Substitutions in a nanobody against the CRISPR-associated protein Cse2

The nanobody covers a mostly helical surface of Cse2 from Enterobacterales, where nonpolar patches lie among basic and polar side chains. Every structure and outcome here is computed, so each verdict comes from a prediction and not from an experiment.

Target sequence: MNGELKIGQAIACAFKEGNQSEQAKARLRLLLACEDTEETCRILRPLLSLIQSRVKQSLDYAALLEDLFWFHENASSKKARWVQQFYHNPDEKNQGEA

Starting nanobody: QVQLQESGGGLVQAGGSLRLSCAASRSNSEIFGTNWYRQPPGMQRELVATIILDGSTSYADSVKGRFTISRDRARNTVYLQMNSLKPEDTGVYYCNAIALNRRTRPVDEYWGQGTQVTVSS

In silico complex, binder last:
Amino acid sequence: MNGELKIGQAIACAFKEGNQSEQAKARLRLLLACEDTEETCRILRPLLSLIQSRVKQSLDYAALLEDLFWFHENASSKKARWVQQFYHNPDEKNQGEA
Amino acid sequence: QVQLQESGGGLVQAGGSLRLSCAASRSNSEIFGTNWYRQPPGMQRELVATIILDGSTSYADSVKGRFTISRDRARNTVYLQMNSLKPEDTGVYYCNAIALNRRTRPVDEYWGQGTQVTVSS
Repeated sequence: MNGELKIGQAIACAFKEGNQSEQAKARLRLLLACEDTEETCRILRPLLSLIQSRVKQSLDYAALLEDLFWFHENASSKKARWVQQFYHNPDEKNQGEA
Repeated sequence: QVQLQESGGGLVQAGGSLRLSCAASRSNSEIFGTNWYRQPPGMQRELVATIILDGSTSYADSVKGRFTISRDRARNTVYLQMNSLKPEDTGVYYCNAIALNRRTRPVDEYWGQGTQVTVSS
């Protein structure tokens, strides 16, 4: 049951204001502040629960697991990708909906 | 921690070009991404372009093909090359950085003070 939504996109989508939501930005920033995979997983657990409750599109769990598997090798690159996903969602405008 | 200063704004005729600069202070911070936003008169700020740590770029649909974001690592500066300018591009342009403070570990958002771009018809 793997979807197409990337974790950065999913964080933005979980909030009405999308990538301009201060709550969404705060959640992203907590994730970006993690230094290792264990800390990242602890932050991700409640975040994934929130996403599942608010976002209809299925998360790309395979992509997220791959990011976590290689996290120790290239954490800064993975974090940068999550930032790009957060700000530029190709399936949805990052402006508020009417 | 990170200080950002925009420059390069001004008055230009429709069809013209400008290059905006966003100079970042030296710091103990790791910048994951730099955004350009614009705020048209009387409207909300809107995201224009992003460049991330590995150099990858993304653009709002309204500027694709006309604007190019780039980075000069040696000068600690991010640029926005704006071509084929339209009156609708008028607004205050802000740069914004998402950065980790390596000493205290918060990731935070930093903003410049903005530079005015005015496109006359």

Residues are numbered sequentially along each chain, not by an antibody scheme. At the start, the nanobody's CDR1 lies against target Leu32, Ser76 and Lys79, its CDR2 runs across the stretch from Ser76 to His88, and its CDR3 reaches Lys25, Arg29, Leu32, Ala33 and Tyr87. Each variant is compared with the working design, the best one up to that point.

1. Q: What happens with aspartate in place of Ser56, in CDR2? A: The calculation favors it, and it becomes the working design. The serine's hydrogen bond to target Arg81 goes, and the aspartate only grazes target Gln84 and Lys93, while binder Lys64 comes to rest against target Glu92. A negative charge may suit this basic neighborhood, but the contacts do not clearly explain the gain.

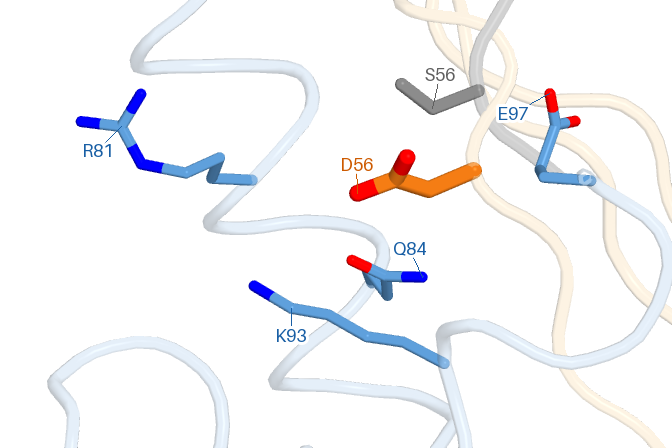
Aspartate in place of Ser56 near target Arg81, Gln84 and Lys93, with the old side chain gray, the new one orange and target residues blue. Only one of the repeated predictions is pictured each time, with dashes for its possible hydrogen bonds; a bond that most other predictions lack is treated as absent in the text.

2. Q: How does tryptophan in place of Val107, in CDR3, fare? A: It is strongly disfavored. The valine fits against target Arg29, Leu32 and Ala33, whereas the variant cannot be placed on the target with confidence. The double ring is probably too large for this spot.

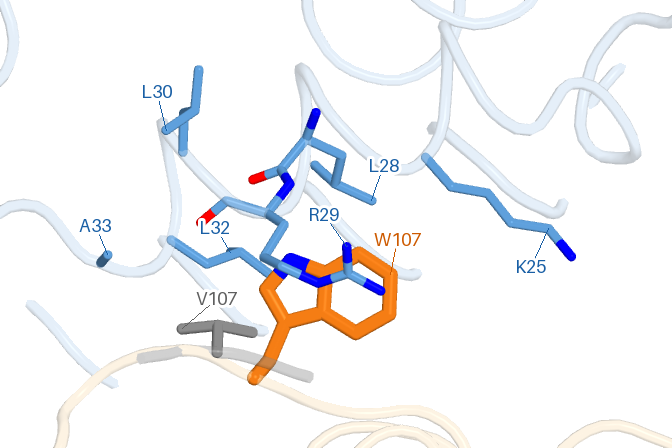
Tryptophan in place of Val107, with target Arg29, Leu32 and Ala33.

3. Q: What about leucine in place of Phe32, in CDR1? A: This ranks worse. The phenylalanine lies against target Leu32, Ser76 and Lys79. The leucine keeps the first and last, trading Ser76 for Ala80 and Val83, but the nanobody shifts and its Lys64 leaves target Glu92. A branched chain may seat less well here than a flat ring.

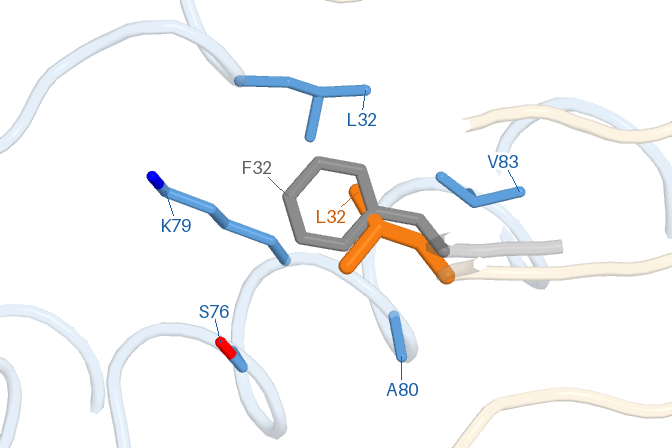
Leucine in place of Phe32, with target Leu32, Ser76, Lys79, Ala80 and Val83.

4. Q: What follows from isoleucine in place of Thr57, in CDR2? A: A large loss is predicted. The threonine brushes target Gln84 and the run from Glu92 to Gly96, while the isoleucine brushes only Gln84. Binder Lys64 loses target Glu92, though binder Arg105 and Glu109 gain hydrogen bonds to the target's Ala33 backbone and Tyr87, respectively. This polar stretch may prefer a hydroxyl, but such light contacts hardly explain the size of the loss.

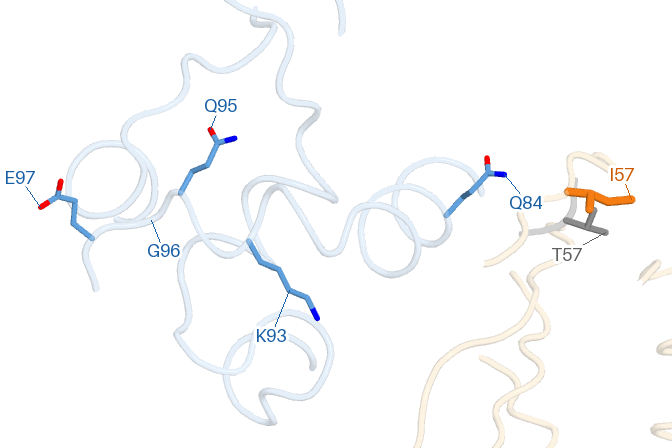
Isoleucine in place of Thr57, with target Gln84, Lys93, Gln95 and Gly96.

5. Q: And tryptophan in place of Ile98, in CDR3? A: It ranks far worse. The isoleucine rests on target Tyr87 alone. The tryptophan hydrogen bonds to that tyrosine and also presses on target Lys25, Leu28, Arg29, Leu32 and Val83, while binder Tyr37 and Glu109 pick up contacts with Tyr87. More contact need not mean a better fit, and the bulk may strain the surrounding interface.

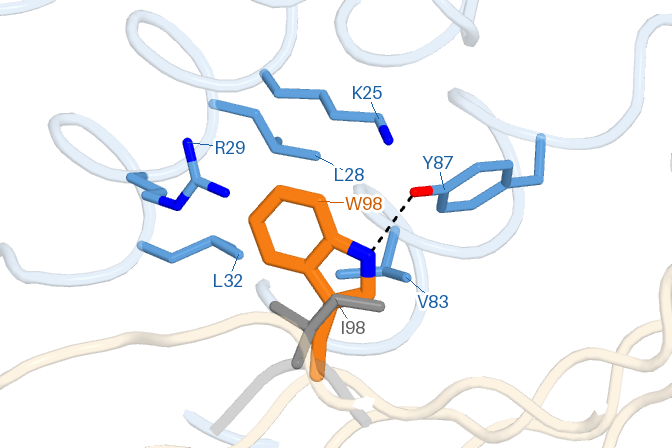
Tryptophan in place of Ile98, with target Lys25, Leu28, Arg29, Leu32, Val83 and Tyr87.

6. Q: What does leucine in place of Ile52, in CDR2, do? A: It is predicted to destabilize the complex greatly. The isoleucine nestles against target Ala80, Arg81 and Gln84, and with leucine no reliable arrangement emerges. Since the two are isomers, the position of the branch probably matters, either for meeting the helix or for shaping the loop.

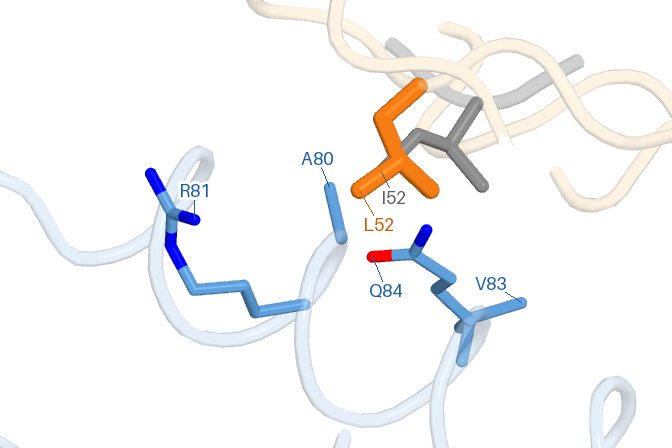
Leucine in place of Ile52, with target Ala80, Arg81 and Gln84.

7. Q: How does aspartate in place of Ser58, in CDR2, compare? A: It ranks about the same and is not kept. The serine hydrogen bonds to target Gln84 and leans on His88. The aspartate still leans on His88 and moves its hydrogen bond there, while binder Leu47 and Thr50 lose their hold on that histidine. The gains and losses seem to cancel.

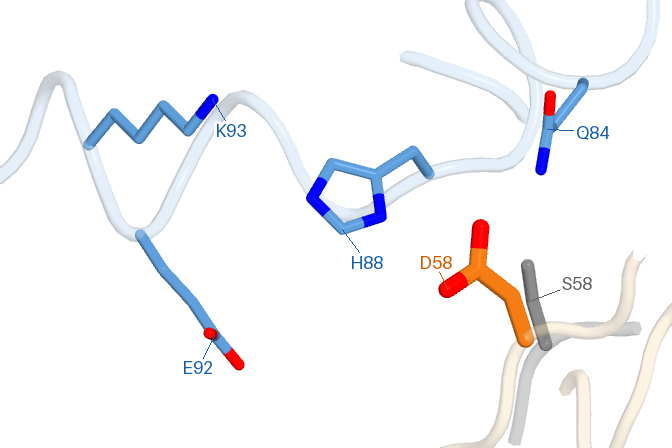
Aspartate in place of Ser58, with target Gln84 and His88.

8. Q: What comes of glutamate in place of Gly55, in CDR2? A: It is computed to be highly unfavorable. The glycine only just reaches target Glu97, and the variant has no dependable modelled position. Repulsion between the glutamates is one possible cause; another is that the loop needs the backbone angles glycine allows.

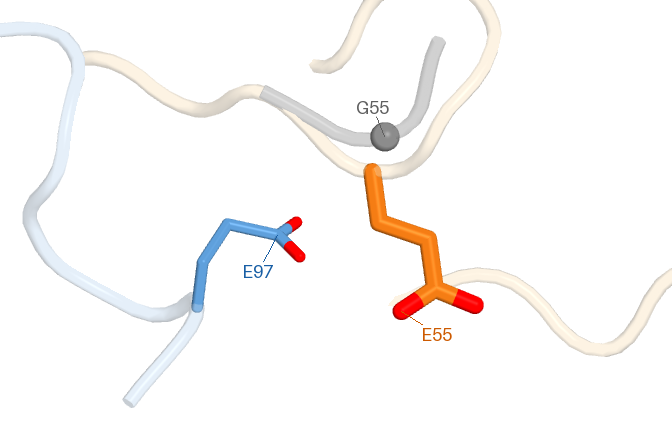
Glutamate in place of Gly55 near target Glu97, with the variant laid onto the earlier design's pose.

9. Q: What is the effect of histidine in place of Arg105, in CDR3? A: The calculation disfavors it. In the working design, the arginine lies along target Glu35 and forms salt bridges with Glu35 and Glu39. The histidine makes no lasting contact, and binder Lys64 also parts from target Glu92. Shorter and mostly uncharged, histidine is probably a poor partner for these acids.

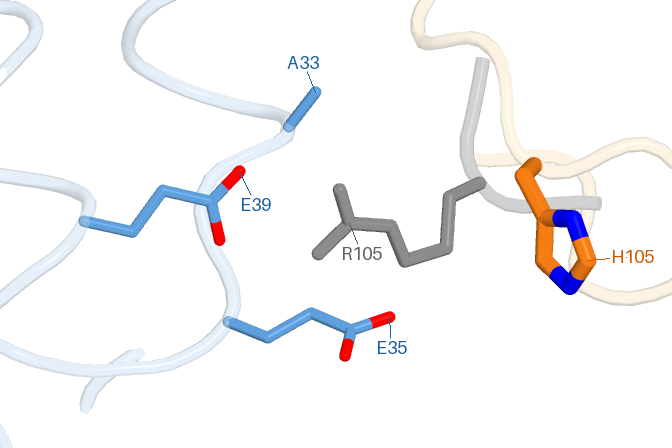
Histidine in place of Arg105, with target Glu35 and Glu39.

10. Q: How about methionine in place of Asp54, in CDR2? A: This is a predicted gain, and the working design now carries it alongside Asp56. The aspartate had touched and hydrogen bonded to target Ser77; the methionine stretches across Ser77, Ala80 and Arg81. Its flexible nonpolar chain plausibly covers the helix better. Binder Lys64 loses target Glu92 here too, so that contact appears dispensable.

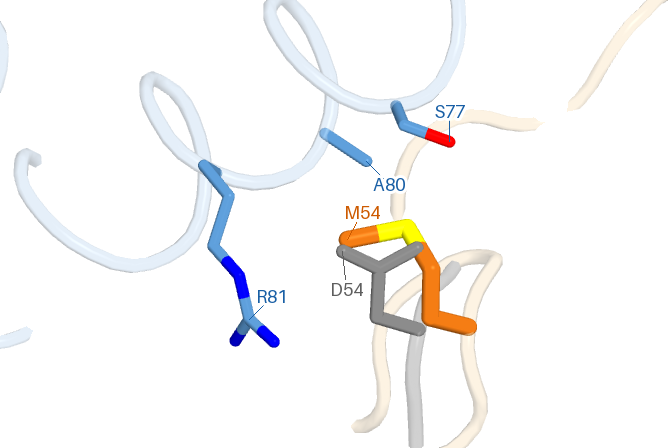
Methionine in place of Asp54, with target Ser77, Ala80 and Arg81.

11. Q: What happens with valine in place of Pro106, in CDR3? A: The variant ranks better and becomes the working design. Neither residue touches the target consistently, though binder Phe32 gains a contact with target Ala80. The effect is presumably indirect, perhaps because the loop settles differently without proline's rigid ring.

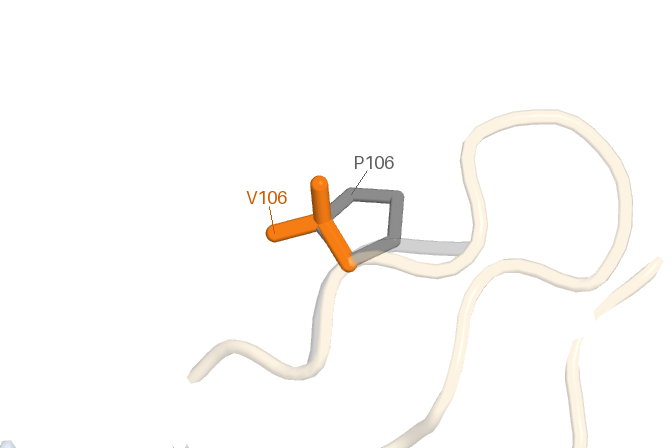
Valine in place of Pro106, with no target residue close enough to be drawn.

12. Q: How does tyrosine in place of Phe32, in CDR1, fare? A: The calculation sees little difference, and phenylalanine stays. Tyrosine keeps the contacts with target Leu32, Lys79 and Ala80 and adds Ser76. The shared aromatic ring seems to do the work, with the hydroxyl merely tolerated.

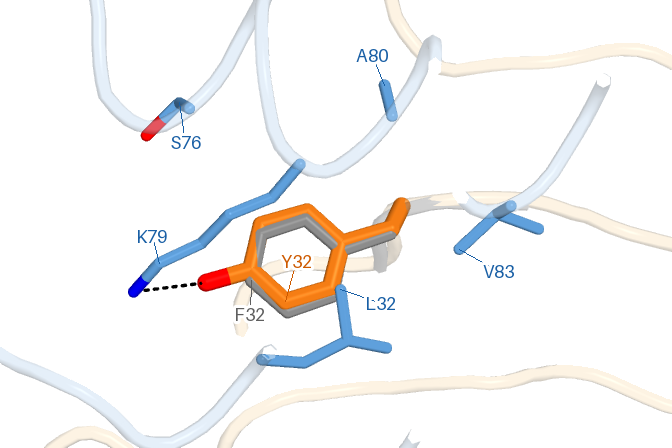
Tyrosine in place of Phe32, with target Leu32, Ser76, Lys79 and Ala80.

13. Q: And histidine in place of Ser58, in CDR2? A: It is computed to be unfavorable. The histidine stays against target His88 and hydrogen bonds to it, giving up the serine's bond to target Gln84. Aspartate made the same exchange at no clear cost, so the larger ring is the likelier problem.

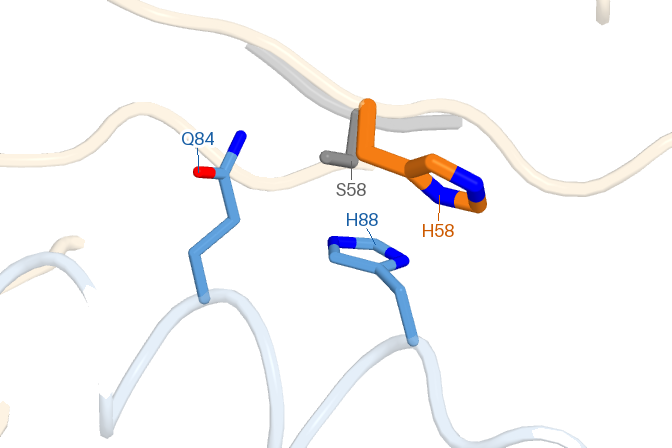
Histidine in place of Ser58, with target Gln84 and His88.

14. Q: What does asparagine in place of Phe32, in CDR1, do? A: It brings a large predicted loss. The ring that covered target Leu32, Lys79 and Ala80 is gone, and the modelled placement becomes uncertain. Together with the leucine and tyrosine variants, this suggests that the site wants a broad aromatic face, which a small polar amide cannot supply.

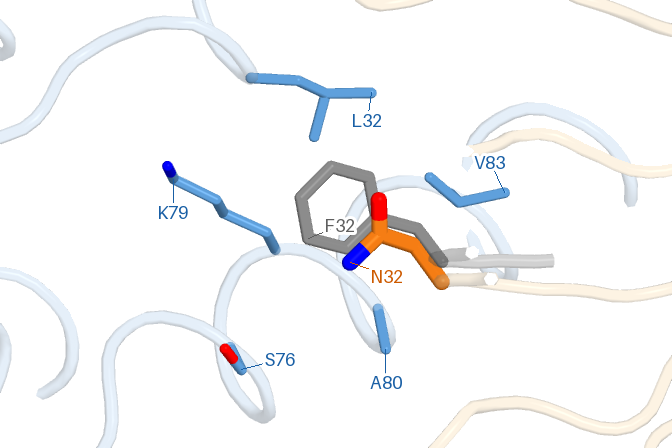
Asparagine in place of Phe32, with target Leu32, Lys79 and Ala80.

15. Q: What follows from serine in place of Thr50, in CDR2? A: It is predicted to destabilize the complex. The threonine both touches and hydrogen bonds to target His88, while the serine holds no stable contact. A new hydrogen bond from binder Glu109 to target Tyr87 does not compensate. Threonine's methyl group may supply packing and help aim the hydroxyl.

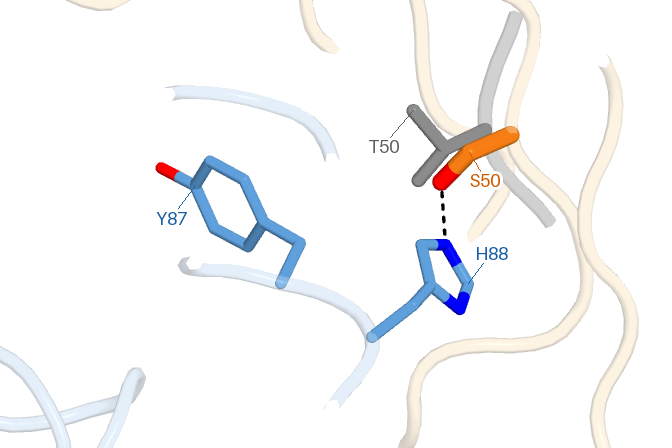
Serine in place of Thr50, with target Tyr87 and His88.

16. Q: How does lysine in place of Arg105, in CDR3, compare? A: The ranking is essentially unchanged, and arginine is retained. Both side chains lie along target Glu35 and form a salt bridge with it. Given the loss with histidine, a long, positively charged side chain appears to be what counts.

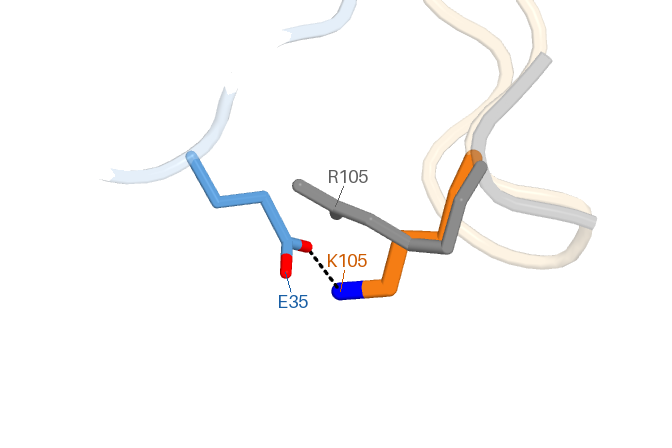
Lysine in place of Arg105, with target Glu35.

The best design overall carries aspartate in place of Ser56, methionine in place of Asp54 and valine in place of Pro106. It ranks far better than the start, and its interface is predicted with confidence. In this model, binder Asp56 forms a salt bridge with target Arg81, the partner that binder Asp54 had at the outset.

Final nanobody: QVQLQESGGGLVQAGGSLRLSCAASRSNSEIFGTNWYRQPPGMQRELVATIILMGDTSYADSVKGRFTISRDRARNTVYLQMNSLKPEDTGVYYCNAIALNRRTRVVDEYWGQGTQVTVSS

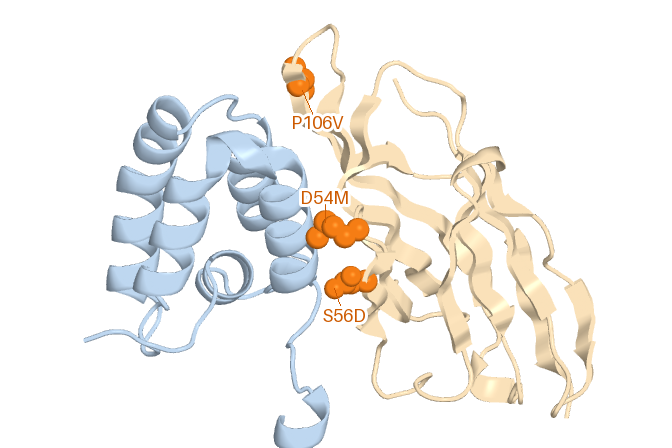
The whole final complex, with the target pale blue, the binder pale orange and the side chains that differ from the start as orange spheres.

Against this target, the predictions favor closely fitted nonpolar side chains on the binder: an aromatic ring at position 32 over target Leu32, Lys79 and Ala80, isoleucine at 52 and methionine at 54 along target Ala80 and Arg81, and the modestly sized Ile98 and Val107 against target Tyr87 and Ala33, respectively. Around these, they favor aspartate at 56 near target Arg81, arginine or lysine at 105 for target Glu35, and threonine at 50 with a small polar residue at 58 for target His88. Valine is preferred to proline at 106, apparently indirectly.

The predictions argue against tryptophan at binder positions 98 and 107, leucine or asparagine at 32, histidine at 58 or 105, and glutamate in place of Gly55. They also disfavor seemingly mild changes in CDR2, namely serine at 50, leucine at 52 and isoleucine at 57, where exact shape seems to matter.